# Binding a sheet edge on a FecR domain-containing protein

The edge of a β-sheet offers backbone groups that water already satisfies. A binder must replace those hydrogen bonds while fitting the greasy and polar side chains around them. Here a 65-residue minibinder faces that problem on a FecR domain-containing protein from Comamonadaceae. All structures and outcomes below are computer predictions for the interface, not measurements.

Target sequence: MKLPLHHHPRWPGFLASILILVPLTTWSQAAQPAIGYVKTVTGMAWVISGELRARAEPGVAVLLGSQLRTEAQASMGVTFKDNTVMSFGPDTELTVDEFVYAPAQGQLGLGARLAKGTLNYVSGVIAKLKPDAVSVKTPTGIIGVRGTHFVAWVEEPK

Starting binder: MEEEKTTLYYVIDGEGEPIYVLSDGSSLPDFEAYFEAQGQKVRPSTEEEYKRFLERVAPILELAQ

Computed backbone of the complex, before any changes:
């Protein structure tokens, strides 16, 4: 009665369960979410994410920091998760280096860098809710979004 | 109110090559103030610049649909 050997689990097996659960909670960023997808392509175009160079085709994922390229005689359209639409004409290079789309938290941002070529930009939710949160940087200046649609051409530096 | 679209065609001058823009913007003073704060100037295009621009962007005007 003083020592009830009733398999008293003072050494609970749930300590082993805790070890299994805790180490598996990684803060991995290995799977970046897509910020948009290629919608249309004519000719040769590319989505370049780090060392990965993918031929652009409808449905190809665009990630944060991906470089979007079109070759001569080529064009590409991309739809972003906020419904922004960007279309690129021949000889275009653009990178989206900021895309923050959390409207419930009031966190909105879209930053792009157009190195050369042509851009047709149709505003999505980010620009409609917070137009000052959208910018397109070029080698010679920054284009801010003021309105629902703009088309820009940046000549290649000579 | 259905015809209050304002289409602005302008050139943004700065260091280096100009930027050619066509926008459905509704406030030219806001555009000028924004670019002047960055050391850039907004001006109307010449007819020659406008023609070059339309020829250059024609392919993507069709694809934007």
């Amino acid at each position: 009665m003083k020592l009830p050997l009733h398999h008293h689990p003072r050494w609970p097996g749930f300590l082993a369960s805790i070890l299994i659960l805790v180490p598996l909670t990684t803060w991995s960023q290995a799977a970046q979410p897509a910020i948009g997808y290629v919608k249309t392509v004519t000719g040769m175009a590319w989505v370049i994410s780090g060392e990965l160079r993918a031929r652009a085709e409808p449905g190809v994922a665009v990630l944060l920091g991906s470089q979007l390229r079109t070759e001569a005689q080529a064009s590409m359209g991309v739809t972003f998760k906020d419904n922004t639409v960007m279309s690129f004409g021949p000889d275009t290079e653009l990178t989206v280096d900021e895309f923050v789309y959390a409207p419930a938290q009031g966190q909105l941002g879209l930053g792009a860098r157009l190195a050369k070529g042509t851009l047709n930009y149709v505003s999505g939710v980010i620009a409609k809710l917070k137009p000052d949160a959208v910018s397109v940087k070029t080698p010679t200046g920054i284009i801010g979004v003021r309105g629902t649609h703009f088309v820009a051409w940046v000549e290649e530096p000579k | 109110m259905e015809e209050e679209k304002t289409t602005l065609y302008y050139v943004i001058d700065g260091e280096g090559e100009p930027i050619y823009v066509l926008s459905d913007g509704s406030s030219l003073p806001d555009f000028e103030a924004y670019f002047e704060a960055q050391g850039q100037k907004v001006r109307p295009s010449t007819e020659e610049e406008y023609k070059r621009f339309l020829e250059r962007v024609a392919p993507i005007l069709e694809l934007a649909q």

Residues numbered up to 65 are the binder's, and higher numbers are the target's. Each mutant is built on the template, the best design so far, and compared with it.

## The paired strand and its surroundings

What does Y20S/D24E/R52W/A64P do? Binder Tyr20 pairs backbones with target Trp153, Asp24 hydrogen-bonds to Thr148 and His149, Arg52 forms a salt bridge with Glu155, and Ala64 touches Asn120. The modelled interaction gets weaker. No reliable pose emerges, so no single replacement can be blamed.

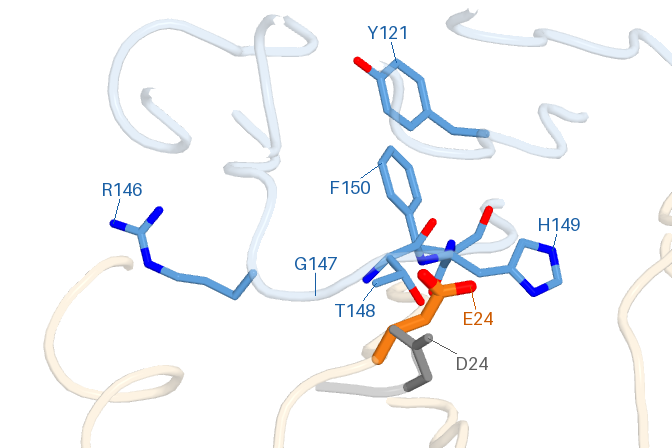
D24E, overlaid on the template's pose near target Thr148 and His149, with the old side chain gray, the new one orange and target residues blue. These views use one predicted model apiece and draw its polar contacts as dashes; only those that persist from model to model count as bonds in the text.

How does E17N/R56K fare? Glu17 bonds to target Thr140 and sits near the like-charged Glu155, while Arg56 contacts Pro90, Thr118 and Trp153. The modelled interaction stays about level. Asn17 removes the charge and reaches Pro157, but Lys56 keeps only Trp153, so gains and losses may cancel.

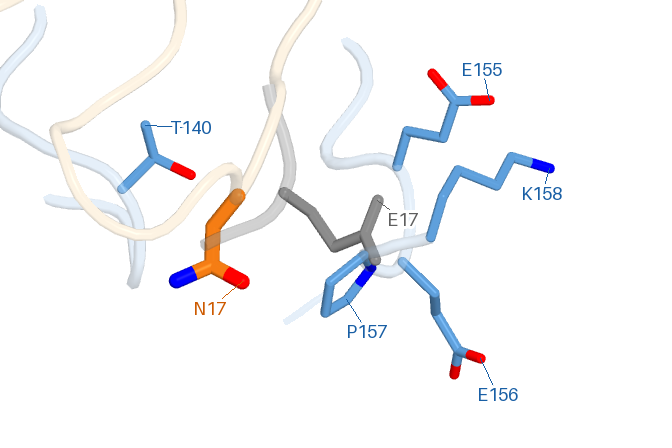
E17N near target Thr140, Glu155 and Pro157.

What about E15N/D24E/R52K/I60D? Glu15 grazes target Thr140, Asp24 and Arg52 make the polar contacts described above, and Ile60 nestles among Ser87, Phe88, Thr118, Leu119 and Asn120. The modelled interaction weakens, with no dependable pose. Burying a charge at position 60 could be costly, though D24E, shared with the first mutant, is also suspect.

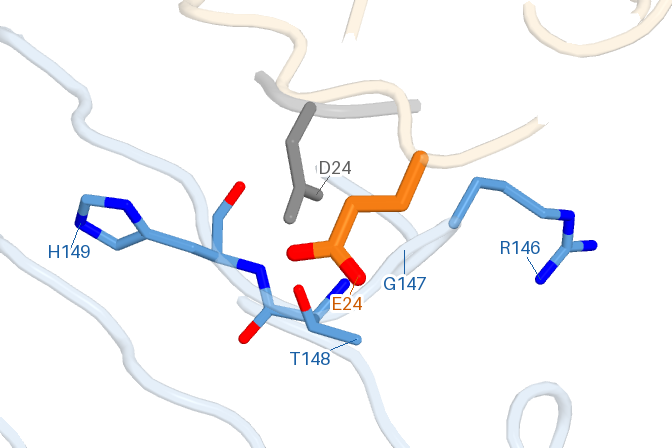
D24E, overlaid on the template's pose near target Thr148 and His149.

Does V21I matter, given that Val21 rests on target Phe150? The modelled interaction hardly changes. Ile21 also reaches Ile143, but small contacts vanish elsewhere, perhaps offsetting the extra packing.

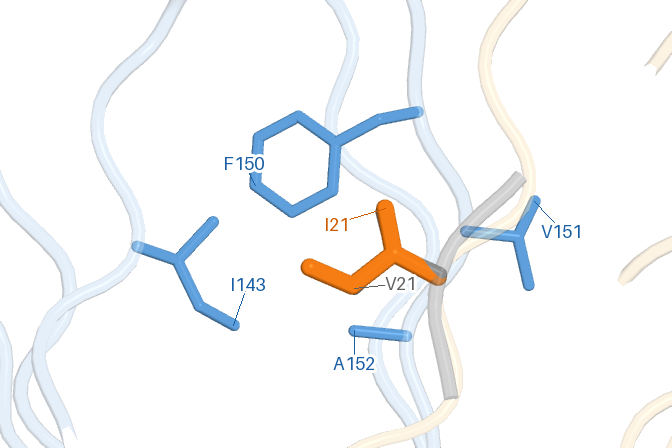
V21I beside target Ile143 and Phe150.

What follows from Y20D/G25A? Tyr20 lies against target Trp153 and Glu155, and Gly25 skims Arg146. The modelled interaction gets much weaker, and the binder's placement becomes uncertain. Aspartate would remove ring packing and put a negative charge beside Glu155, although Ala25 may contribute.

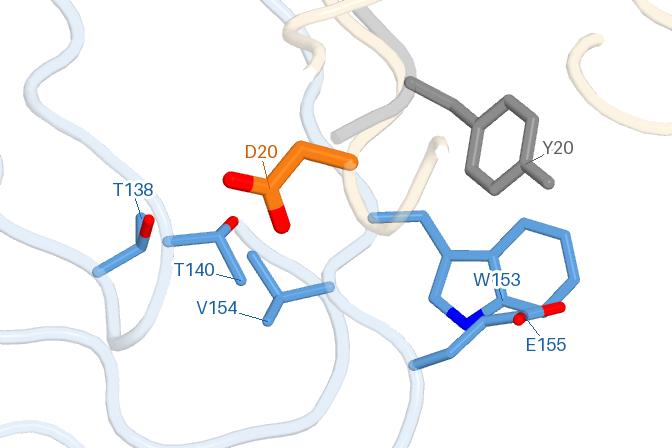
Y20D, overlaid on the template's pose near target Trp153 and Glu155.

How does I19L/V57I compare? Ile19 sits among target Thr138, Thr140, Gly141, Ile143 and Val154, and Val57 touches Thr118 and Val151. The modelled interaction is much the same. Leu19 retains both threonines and Ile143, and Ile57 keeps valine's partners, so similar aliphatic chains seem to do similar work.

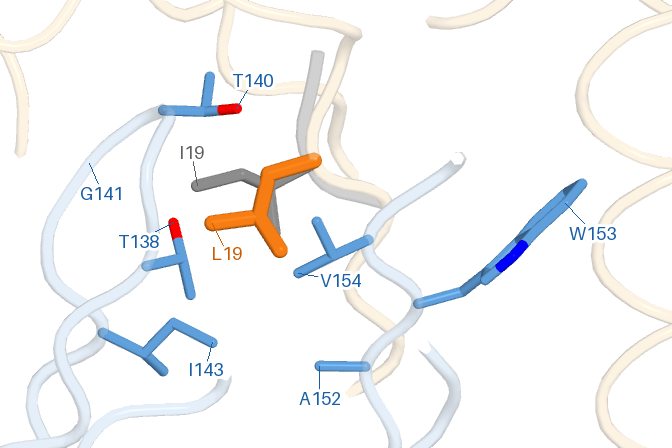
I19L among target Thr138, Thr140, Ile143 and Val154.

## The flanking strand and helices

What happens with T7W/R56K? Thr7 has no lasting target contact, while Arg56 bonds to the Pro90 backbone and leans on Thr118 and Trp153. The modelled interaction gets much stronger, and this mutant becomes the template. Trp7 lies against target His149, Lys56 keeps Trp153, and binder Ser23 gains a bond to the Arg146 backbone. Since R56K brought no gain alongside E17N, the new ring contact is the likelier cause, though T7W is never tested alone.

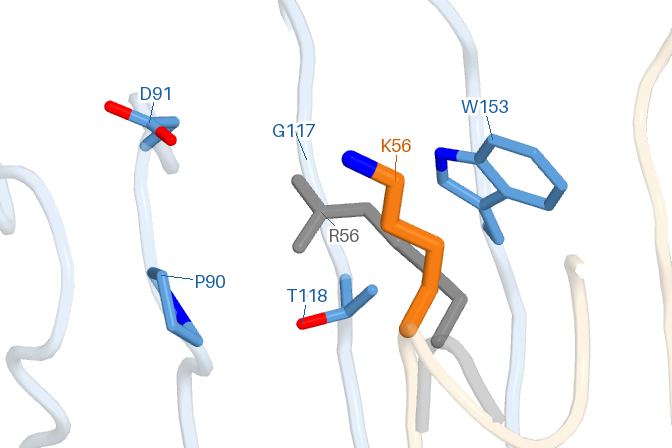
R56K near target Pro90, Thr118 and Trp153.

What is the effect of Y34S, where the tyrosine covers target Ile143, Gly144 and Arg146? The modelled interaction gets weaker. Ser34 only brushes Arg146 and is presumably too short to cover this surface.

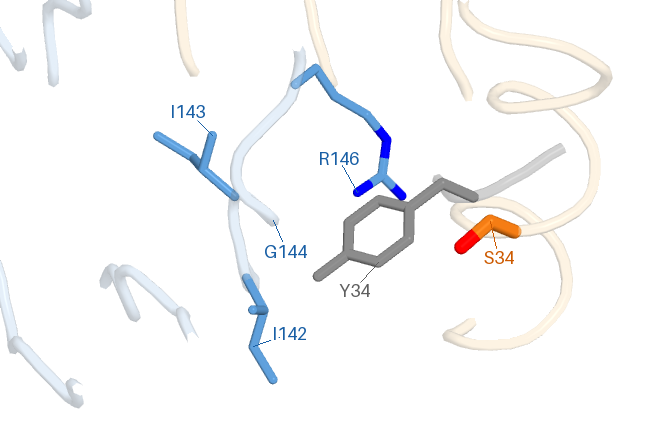
Y34S beside target Ile143, Gly144 and Arg146.

## The loop leading into the paired strand

Does E17Q/L22M shift anything? Glu17 bonds to target Thr140 and touches Glu155, and Leu22 pairs backbones with Val151. The modelled interaction holds roughly steady. Both hydrogen bonds survive, and Met22 adds packing on Val151. Removing the charge at position 17 apparently achieves little here.

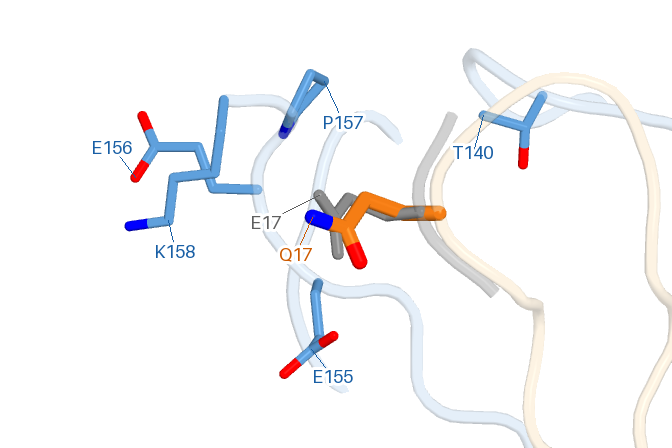
E17Q near target Thr140 and Glu155.

And E4Y/E17Q/P18N/I19L? Glu4 makes no steady target contact, Glu17 adjoins Thr140 and Glu155, Pro18 grazes Trp153, and Ile19 occupies the patch around Ile143. The modelled interaction strengthens, and all four replacements enter the template. Asn18 bonds through its backbone to Glu155, Gln17 packs against Pro139, Val154 and Pro157, and binder Gly16 pairs with Lys158. Leu19 stays in the patch, while Tyr4 finds no partner. Replacing proline frees a backbone NH, which plausibly helps extend the pairing, but this mutant cannot divide the credit.

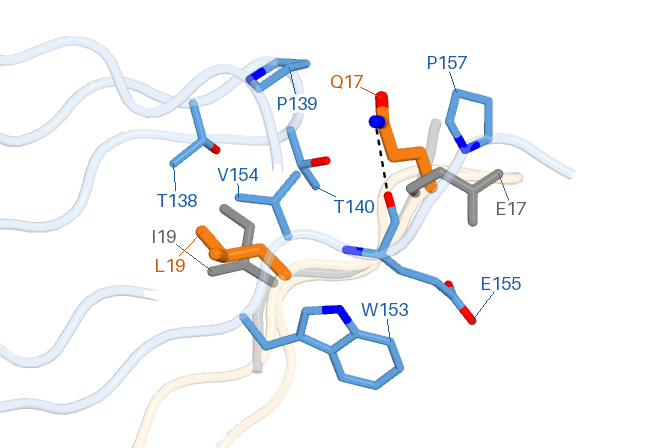
I19L and E17Q near target Thr138, Pro139, Thr140, Val154 and Pro157.

Where does L19Y/K56F lead? Leu19 touches target Thr138, Thr140 and Ile143, and Lys56 rests on Trp153. The modelled interaction becomes far weaker. Tyr19 reaches Gly141 and Val154, and Phe56 adds Thr118, yet loop bonds from Gly16 to Lys158 and from Asn18 to Glu155 are lost. Bulk at position 19 may displace the loop, though Phe56 could share the blame.

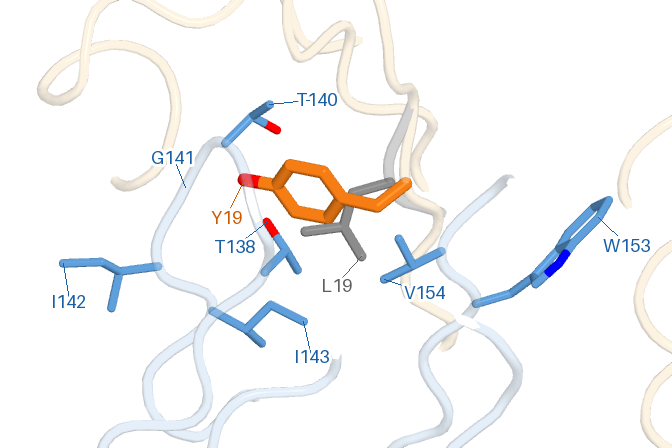
L19Y among target Thr138, Gly141, Ile143 and Val154.

What comes of N18G/Y20T? Asn18 bonds to target Glu155, while Tyr20 packs on Trp153 and also bonds to Glu155. The modelled interaction weakens greatly. Both positions keep their backbone pairing, but Thr20 loses the ring's contacts and Gly16 lets go of Lys158. Lost packing and a more flexible loop may both count.

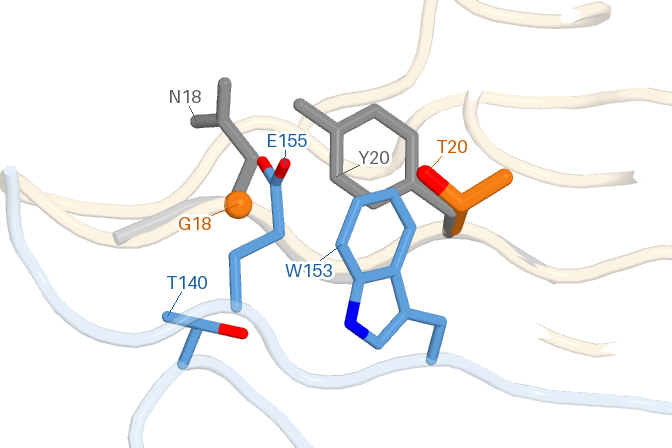
Y20T and N18G beside target Trp153 and Glu155.

## The rim of the interface

How does V57L perform, with Val57 set against target Thr118 and Val151? The modelled interaction is weaker. Leu57 touches the same pair, but binder Ile60 loses its bond to Asn120, and Leu61 leaves Val151. Isoleucine was tolerated earlier, so leucine's different branching may nudge these neighbours away.

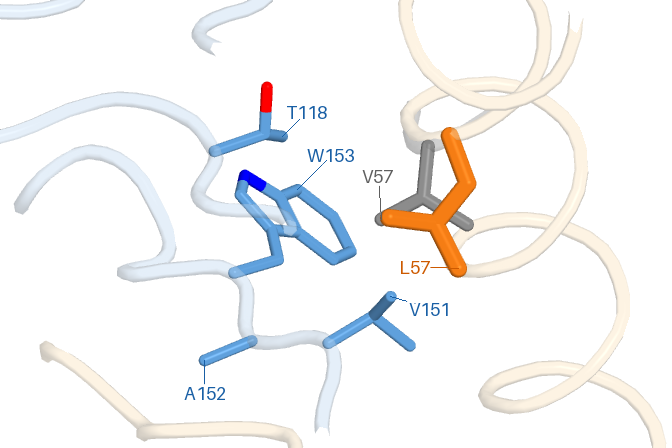
V57L beside target Thr118 and Val151.

What does N18P/Q40L bring? Asn18 bonds to target Glu155, while Gln40 touches Gly141 and bonds to the Ile142 backbone. The modelled interaction gets weaker. Pro18 keeps only part of the bonding to Glu155, the Gly16–Lys158 pairing disappears, and Leu40 makes only glancing contact. Proline's rigid ring and missing NH may unsettle the loop.

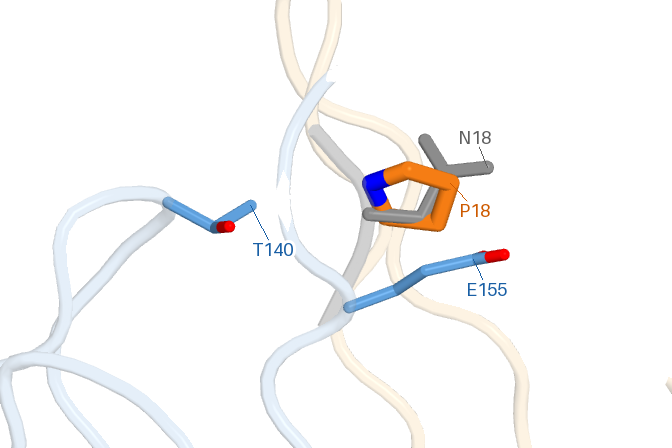
N18P near target Thr140 and Glu155.

What about Q40L alone, replacing that same glutamine beside target Gly141 and Ile142? The modelled interaction gets stronger, and Leu40 joins the template. It scarcely touches the target, but binder Gln38 now bonds to the Ile142 backbone and Tyr34 packs on Ile143, so the benefit seems indirect. This also points to Pro18 as the previous mutant's liability.

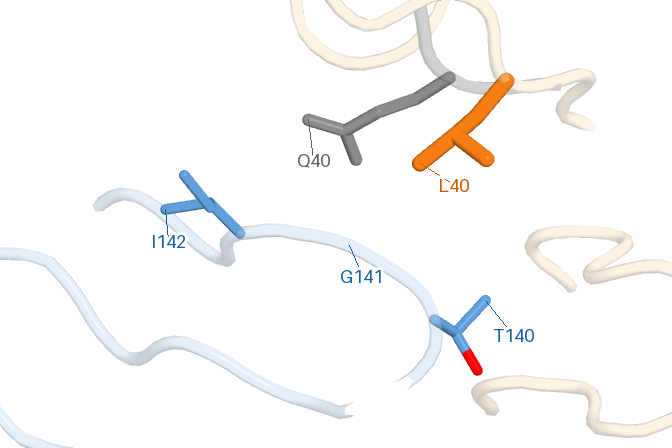
Q40L near target Thr140, Gly141 and Ile142.

## Side chains along the sheet edge

What results from L19K/L61F? Leu19 contacts target Thr138, Thr140 and Ile143, and Leu61 touches Val151. The modelled interaction turns much weaker. Phe61 keeps Val151 and Lys19 bonds to Thr140, but the Ile143 contact and several loop bonds disappear. A charge probably suits this partly greasy patch poorly, though its effect is not isolated.

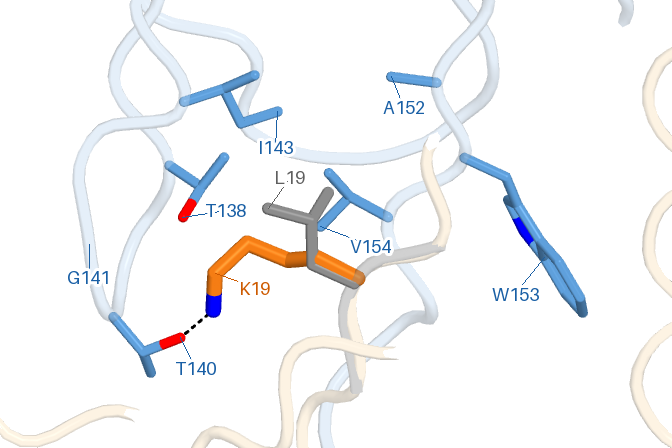
L19K among target Thr138, Thr140 and Ile143.

How does N18H/L19I/P59N/A64L turn out? Asn18 bonds to target Glu155, Leu19 reaches Ile143, Pro59 rests on Pro90, and Ala64 skims Asn120 and His149. The modelled interaction is far weaker. His18 bonds less fully to Glu155, Ile19 misses Ile143, Asn59 drifts from Pro90, and Leu64 adds nothing. Gly16 again releases Lys158. Isoleucine served at position 19 earlier, so the combination may be at fault.

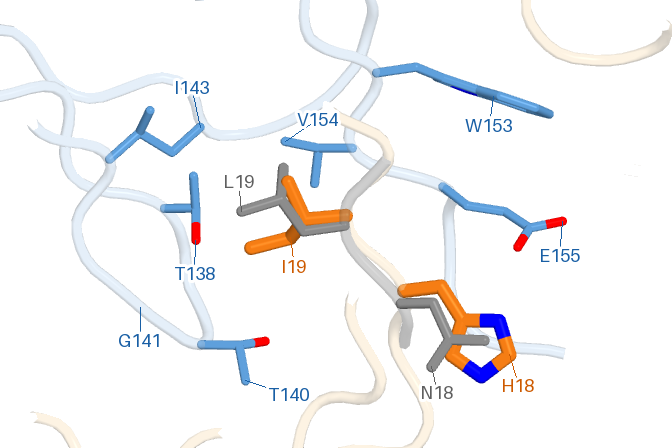
L19I and N18H near target Thr140, Ile143 and Glu155.

What does Y34S do in this template, where Tyr34 packs on target Ile143 and Gly144 and bonds to the Gly144 backbone? The modelled interaction weakens again. Ser34 hardly reaches the target, and binder Asp24 loses contacts with His149. New packing by binder Phe31 apparently cannot make up for the missing ring.

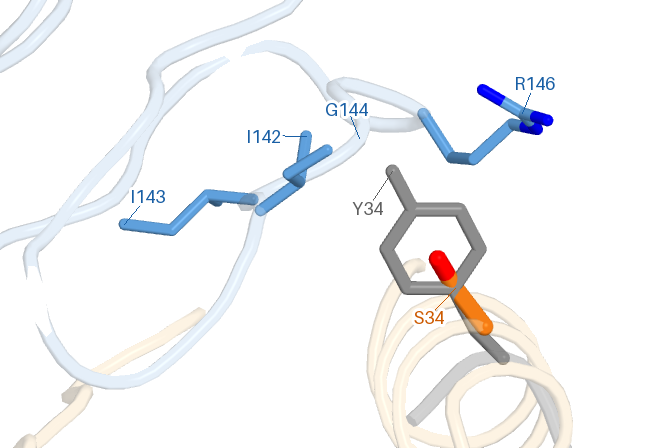
Y34S beside target Ile142, Ile143 and Gly144.

And Y20R, where the tyrosine lies on target Trp153 and bonds to Glu155? The modelled interaction gets weaker. Arg20 keeps the pairing and packing and forms a salt bridge with Glu155, but Asn18 loses a bond to that glutamate. An exposed ion pair may be worth less than a rigid ring.

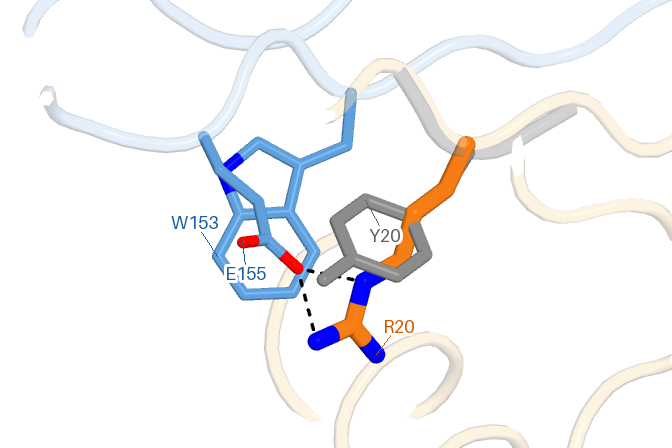
Y20R beside target Trp153 and Glu155.

## What this target wants

The best design carries E4Y/T7W/E17Q/P18N/I19L/Q40L/R56K. Its modelled interaction is much stronger than the starting binder's, and its interface is predicted with confidence.

Final binder: MEEYKTWLYYVIDGEGQNLYVLSDGSSLPDFEAYFEAQGLKVRPSTEEEYKRFLEKVAPILELAQ

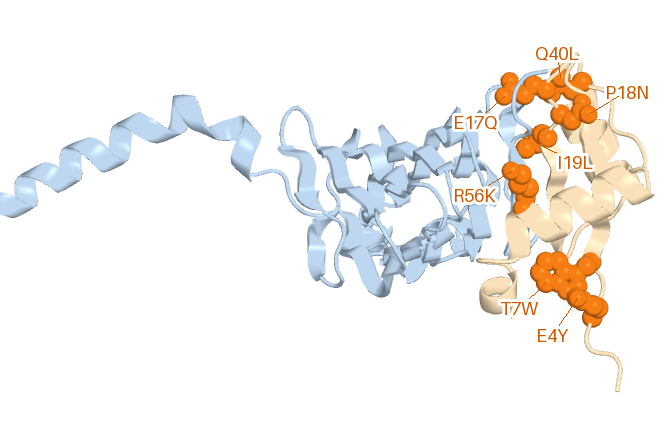
The final complex, with the target pale blue, the binder pale orange and side chains that differ from the start as orange spheres.

The predictions favor extended backbone pairing, with binder positions 16, 18, 20, 22 and 24 meeting target Lys158, Glu155, Trp153, Val151 and His149. Along this stretch they prefer asparagine at 18, a medium aliphatic chain at 19, tyrosine at 20 and the original aspartate at 24.

Around it, they favor Tyr34 over target Ile143 and Gly144, probably Trp7 against His149, and Leu40 for its apparently indirect effect. Valine or isoleucine suits position 57, and the well-packed Ile60 is worth retaining.

They argue against proline at 18, arginine at 20, serine at 34 and leucine at 57. Evidence from combined replacements also discourages aromatic or charged residues at 19, small ones at 20, glutamate at 24 and aspartate at 60. Above all, a new contact is not expected to help if it costs the neighbouring backbone bonds.